# Designing a minibinder against a Clostridium NADH pyrophosphatase

A tryptophan on one of the target's helices stands out in this site, among prolines and valines on nearby loops and strands. The target is NADH pyrophosphatase from Clostridium, and the binder is a 69-residue protein that meets it with two helices.

Target sequence: MSNPLYVINVEAAIYREDKYLIIRRSEKEEHAPGVLSLVGGKVEEKIAENNVLENSLKREILEEVGIEVSNAFHYIESNSFVSDKGYMVVNIGFLCKYESGEPKCVSKDEVSEVHWMSYDEILSNPKAPSWLKASLKKAESVRLRVEKTI

Starting binder: SNMSPAEREREAQRLRRQIQISQRKLQADLAALAAGGDSDEERRIREHRIKQKSEYLAFLQQQLAMVLQ

Computed backbone of the complex, before any changes:
Amino acid sequence: MSNPLYVINVEAAIYREDKYLIIRRSEKEEHAPGVLSLVGGKVEEKIAENNVLENSLKREILEEVGIEVSNAFHYIESNSFVSDKGYMVVNIGFLCKYESGEPKCVSKDEVSEVHWMSYDEILSNPKAPSWLKASLKKAESVRLRVEKTI
Amino acid sequence: SNMSPAEREREAQRLRRQIQISQRKLQADLAALAAGGDSDEERRIREHRIKQKSEYLAFLQQQLAMVLQ
């Protein structure tokens, strides 16, 4: 029997001070159109290199919202699911510190809105789904730990 | 946020369409689970998909209820 194959997805809880960059997925997206989400995408690098998750995520961040983040990536969570098309997916989330650039919707077909929101703003936002709130709870815990040692 | 009546109606229509799609996908997984034939691992994966789709459907229904108020 063959071993299962996985598509790898990466997501970024990008923070600047006490706020996170939250996007609204375009209404043209196949998965969860119009929903508030983290920036992210599939790992599509063809050649295996070191730091493939981090490099993929930096590329997605630049391509979707046009900003740079620091090279320090902090793991916040992972989960797995089966896509509507039957692919096995492993999703891996990172906390990423904003470095430069003004967030914008680089492609309106992928991202329709960008917002800086504090953790409390996300928790109280009725448009934020429960899984986004759960991810940001983990991100906030990591952010406070990282900023405390600095 | 502030929606005009036209924006509110467009959002309601969008949500109704997404709810219908989500309901069909959830029902397909429920039917496949009920039909049997899954290995133990396949069944666990399908049960997890059902749970996630149920949560998404509930979220969409909540959003629609808010738009219609």

All structures and binding outcomes here are computed, and none is measured. Each round mutates the parent sequence, meaning the best binder so far, and is compared with it.

## Phe59Met

Should I expect Phe59Met to leave binding intact, or change it?

Change it, much for the worse, according to the prediction. Phe59, on the binder's second helix, lies against the target's Val35, Lys127, Pro129 and Trp131. With methionine, no reliable binding arrangement emerges. A flexible chain probably cannot replace a flat ring on this largely nonpolar patch.

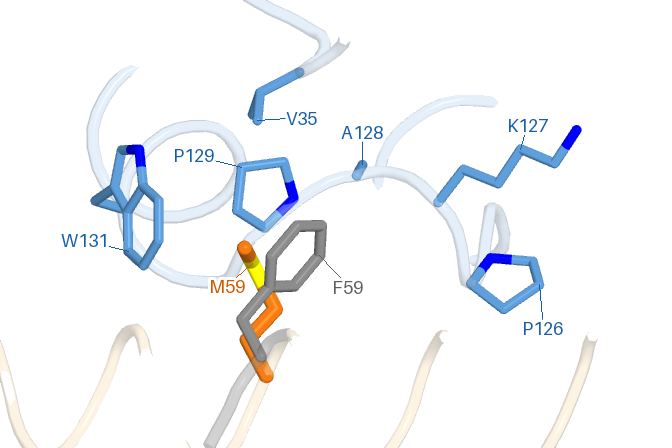
Phe59Met near the target's Val35, Pro129 and Trp131, with the old side chain gray, the new one orange and target residues blue. Each close-up shows one of several predicted models, with close polar atoms joined by dashes; the discussion ignores those that don't recur across predictions.

## His48Tyr and Gln63Ser

Is it correct to say that the His48Tyr, Gln63Ser variant outperforms the parent sequence?

Incorrect; it is predicted to bind far worse. On the second helix, His48 rests on the target's Phe81, and Gln63 hydrogen-bonds to the backbone of its Pro126. The variant cannot be placed with confidence. Serine may be too short or tyrosine too bulky, but their effects cannot be separated.

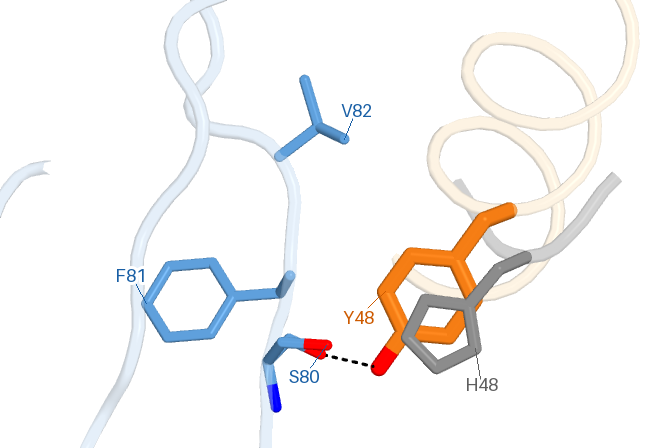
His48Tyr beside the target's Ser80, Phe81 and Val82.

## Lys25Tyr

What does Lys25Tyr do to binding?

Nothing notable; predicted binding holds steady, and the parent sequence stays. Lys25, on the first helix, forms a salt bridge with the target's Asp84, whereas tyrosine finds no lasting partner. The binder's His48 also loses contact with the target's Phe81. Neither interaction appears essential.

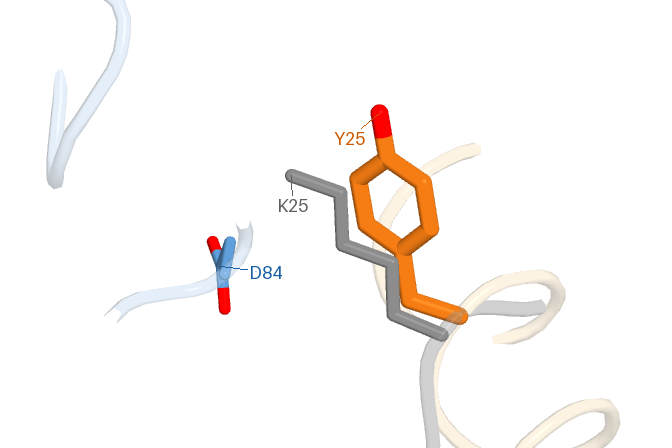
Lys25Tyr near the target's Asp84.

## Phe59Leu

Should I expect Phe59Leu to preserve binding, or change it?

Change it, with a large predicted loss. The model finds no dependable fit. Leucine is hydrophobic but lacks phenylalanine's broad face, suggesting that the target's Pro129 and Trp131 need a matching shape as well as a nonpolar partner.

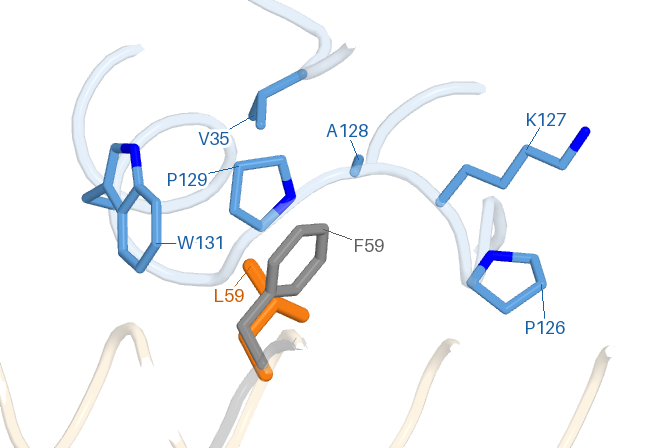
Phe59Leu among the target's Val35, Lys127, Pro129 and Trp131.

## Arg49Gln and Phe59His

Does the variant with Arg49Gln and Phe59His outperform the parent sequence?

No; its predicted binding falls far short. Arg49, on the second helix, leans on the target's Val82. Glutamine shortens that side chain, while histidine puts a smaller, polar ring at binder position 59. The variant's placement is uncertain. Earlier rounds cast suspicion on losing Phe59, though both mutations may contribute.

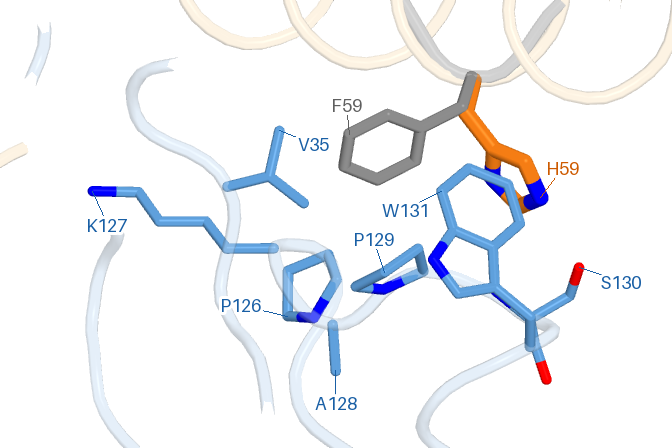
Phe59His near the target's Val35, Pro129 and Trp131.

## Phe59His and Gln62Met

What do Phe59His and Gln62Met do to binding?

They greatly weaken it in the prediction. The binder's Gln62 only grazes the target's Pro126, and methionine there does not rescue the histidine variant, which again lacks a credible pose. The shared loss of Phe59 is the likelier cause, although histidine is never tested alone.

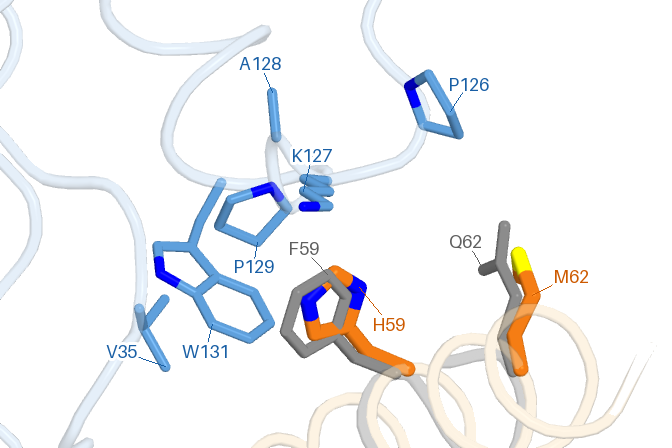
Phe59His and Gln62Met near the target's Pro126, Pro129 and Trp131.

## Glu11Leu and Gln18Arg

Should I expect Glu11Leu and Gln18Arg to leave binding intact, or change it?

Change it, for the worse, as modelled. On the first helix, Glu11 forms a salt bridge with the target's Arg24, despite the like charge of its nearby Glu27, and Gln18 rests on the target's Pro33. The variant has no trustworthy pose. Leucine cannot keep the salt bridge and arginine may fit poorly, so either could be responsible.

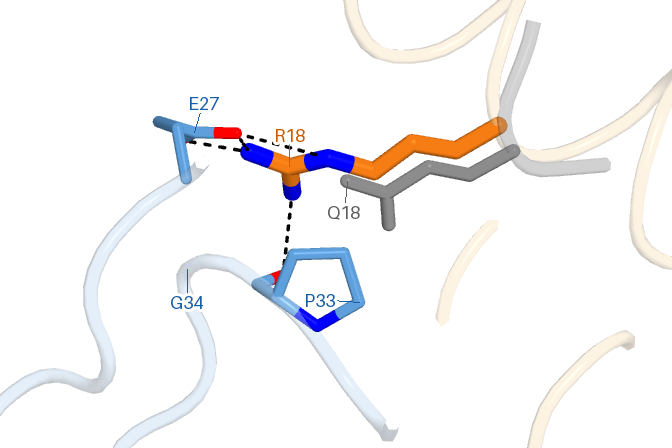
Gln18Arg near the target's Glu27, Pro33 and Gly34.

## Ile45Lys and His48Ala

Is it correct to say that the Ile45Lys, His48Ala variant beats the parent sequence?

Correct; it is predicted to bind better, and both mutations are carried forward. Lys45, on the second helix, keeps isoleucine's contacts with the target's Val82 and Met88, presumably through its hydrocarbon stem. Ala48 gives up histidine's contact with the target's Phe81 and just brushes Val82, while the binder's Arg49 now also touches the target's Asp84. Less bulk may let the helix settle, but neither mutation can be credited alone.

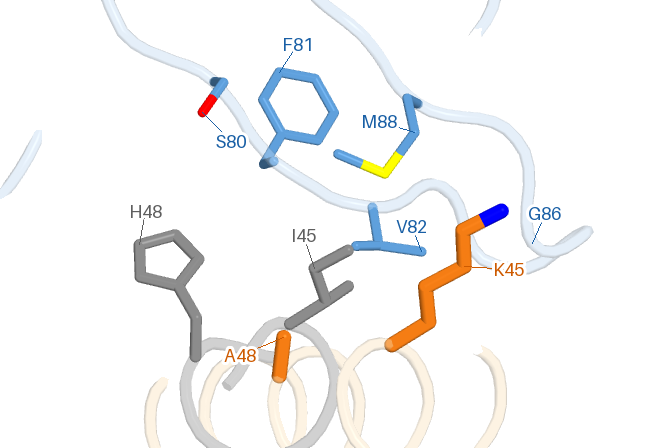
Ile45Lys and His48Ala beside the target's Phe81, Val82 and Met88.

## Ala32Glu

What does Ala32Glu do to binding?

Very little; predicted binding is about level, and the mutation is not kept. This position on the binder's first helix makes no steady target contact with either side chain, which probably explains why it tolerates a charge.

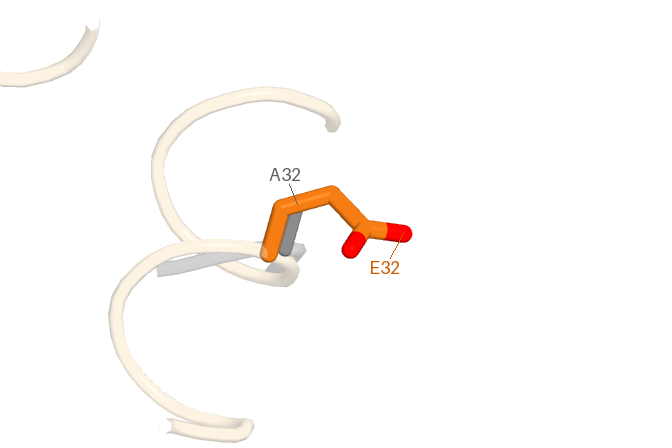
Ala32Glu, with no target residue close enough to be drawn.

## Tyr56Ile

Should I expect Tyr56Ile to leave binding intact, or change it?

Change it, with a steep predicted decline. Tyr56 sits one helical turn from the binder's Phe59 and lies against the target's Ala32 and Trp131. Isoleucine leaves the complex without a convincing arrangement. A shorter side chain with no ring probably cannot cover the same surface.

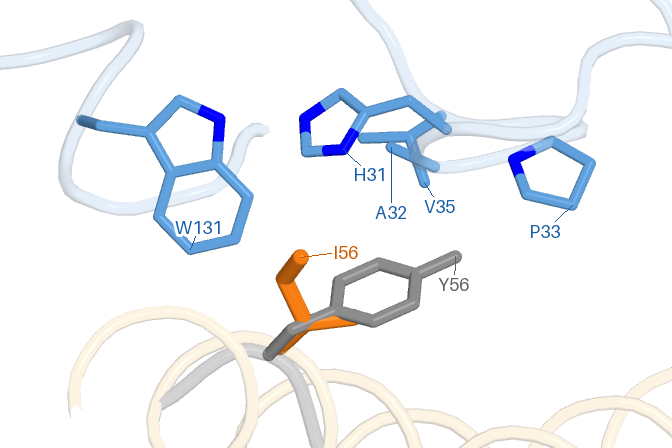
Tyr56Ile near the target's Ala32, Pro33 and Trp131.

## Lys45Tyr and Arg49Val

Does the Lys45Tyr, Arg49Val variant outperform the parent sequence?

No; it underperforms in the prediction. Like lysine, Tyr45 contacts the target's Val82 and Met88. Val49 keeps arginine's contact with Val82 but no longer reaches the target's Asp84. Removing two positive charges near that acidic residue may hurt, though the mutations are not tested separately.

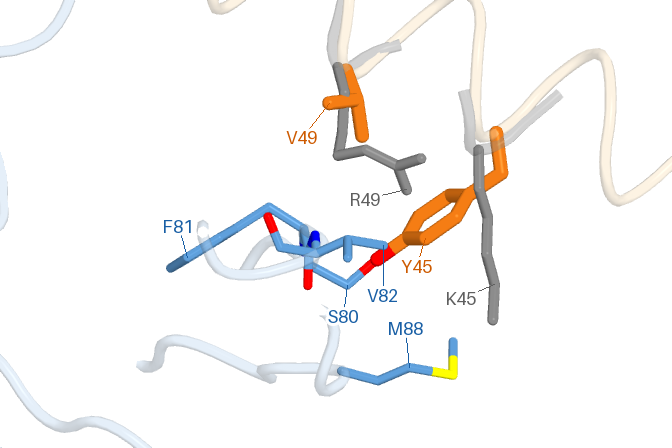
Lys45Tyr and Arg49Val beside the target's Phe81, Val82 and Met88.

## Arg17Met and Phe59Trp

What do Arg17Met and Phe59Trp do to binding?

They sharply weaken predicted binding, and no reliable pose remains. Arg17, on the first helix, has no lasting target contact, so suspicion falls on tryptophan, without proof. Its double ring may be too large for the space phenylalanine fills between the target's Val35, Pro129 and Trp131.

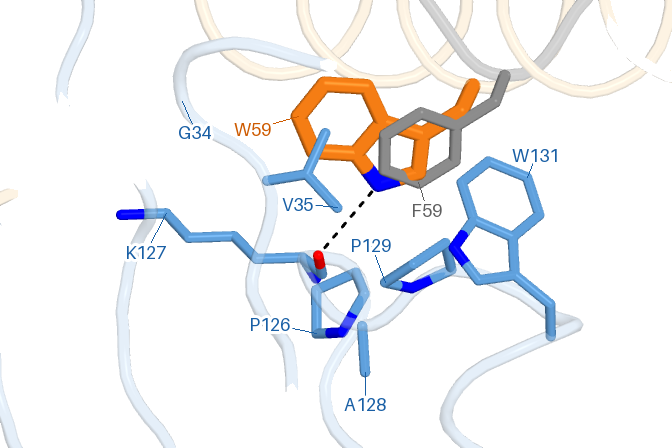
Phe59Trp among the target's Val35, Lys127, Pro129 and Trp131.

## Tyr56Ser and Phe59Leu

Should I expect Tyr56Ser and Phe59Leu to preserve binding, or change it?

Change it, for a far poorer predicted result. Both binder rings that meet the target's Trp131 are gone, and the variant cannot be positioned reliably. Phe59Leu is already very damaging alone, so this says little about serine itself.

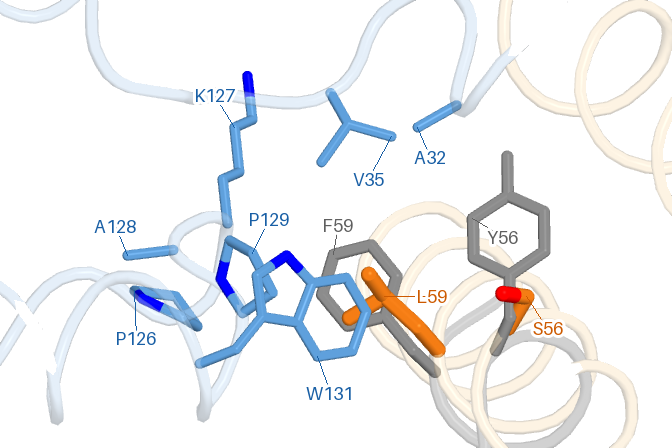
Tyr56Ser and Phe59Leu near the target's Ala32, Val35, Pro129 and Trp131.

## Ala48Ile and Met66Ala

Is it correct to say that the Ala48Ile, Met66Ala variant outperforms the parent sequence?

Incorrect; it is expected to bind less well. Ile48 presses on the target's Val82, which alanine only skims. Near the end of the second helix, however, Ala66 loses methionine's contact with the target's Pro126. That loss may outweigh the new packing, or bulk at binder position 48 may itself be unhelpful.

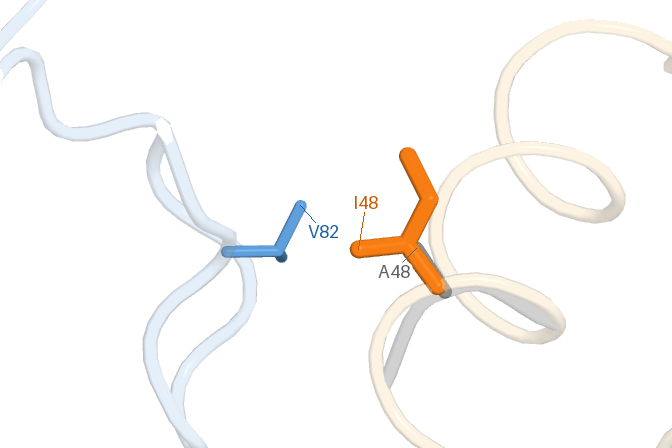
Ala48Ile beside the target's Val82.

## Lys25Gln and Met66Leu

What do Lys25Gln and Met66Leu do to binding?

They strengthen predicted binding, and both join the parent sequence. Gln25 drops the salt bridge to the target's Asp84, while Leu66 keeps methionine's contact with the target's Pro126. Leucine is less flexible and may sit more steadily on the proline ring, but the contacts neither explain the gain nor assign it to one mutation.

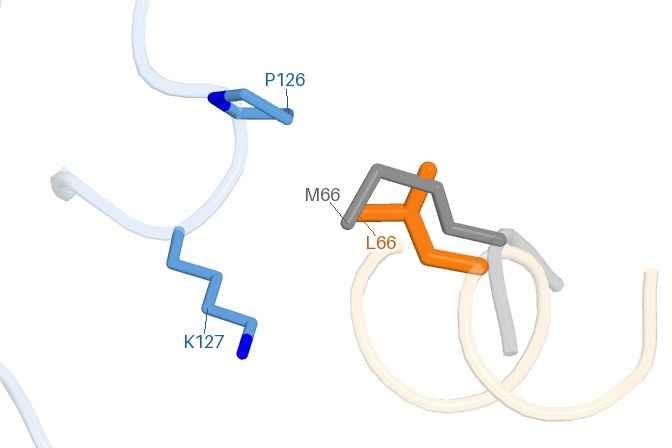
Met66Leu beside the target's Pro126 and Lys127.

## Glu41Leu

Should I expect Glu41Leu to leave binding intact, or change it?

Change it, for the better, by prediction, so it is kept. Glu41, early in the second helix, scarcely touches the target's Met1, and leucine has no steady target contact. One turn along, however, the binder's Lys45 gains a hydrogen bond to the backbone of the target's Gly86. The benefit may be indirect: removing a neighboring negative charge could free the lysine to reach the target.

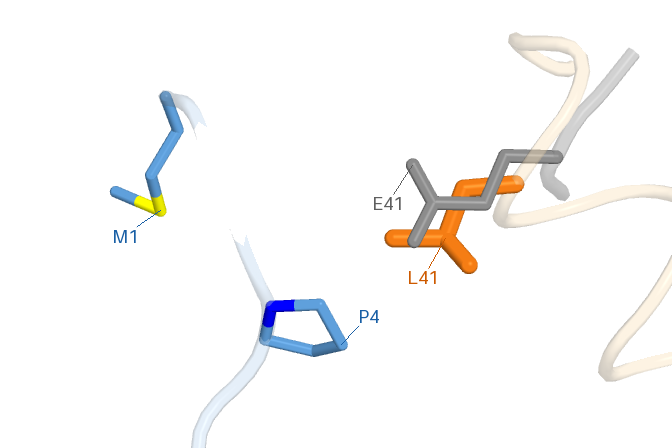
Glu41Leu near the target's Met1 and Pro4.

## The resulting binder

The best design carries Lys25Gln, Glu41Leu, Ile45Lys, His48Ala and Met66Leu. It is predicted to bind far better than the starting binder, with a confidently modelled interface.

Final binder: SNMSPAEREREAQRLRRQIQISQRQLQADLAALAAGGDSDLERRKREARIKQKSEYLAFLQQQLALVLQ

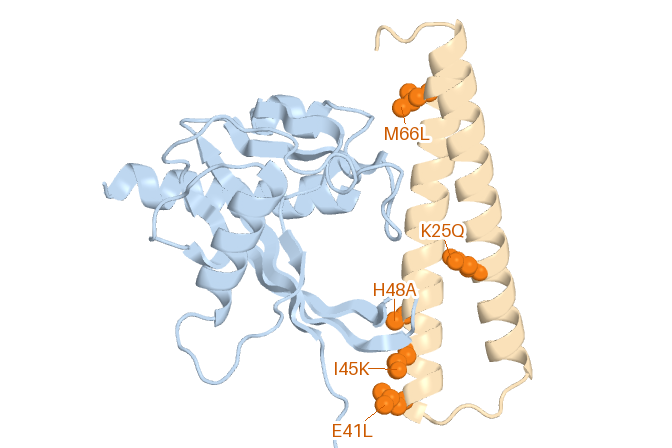
The whole final complex, with the target pale blue, the binder pale orange and side chains that differ from the start as orange spheres.

## What this target wants from a binder

Above all, the predictions favor two aromatic residues against the target's Trp131: the binder's Phe59, which also covers the target's Val35, Lys127 and Pro129, and the binder's Tyr56, which also meets the target's Ala32. Further along, the favored design has Gln63 hydrogen-bonding to the backbone of the target's Pro126 and a nonpolar Leu66 resting on that proline.

Facing the target's Val82 and Met88, the predictions favor long, positively charged side chains at binder positions 45 and 49, alongside a small alanine at 48, although these are tested only in combinations. Leucine is preferred to glutamate at 41. In the final model, the binder's unmutated Gln52 contacts the target's Phe81 and Val82 backbone, and its Lys53 pairs with the target's Asp84.

On the first helix, the favored design pairs Arg10 and Arg14 with the target's Glu27, Glu11 with its Arg24, and Gln18 with its Pro33. Binder positions 25 and 32 appear tolerant.

The predictions argue most strongly against replacing the binder's Phe59 or Tyr56, even with other hydrophobic residues. More tentatively, they discourage shortening its side chains at 49, 63 or 66, adding bulk at 48, or changing Glu11 and Gln18 together.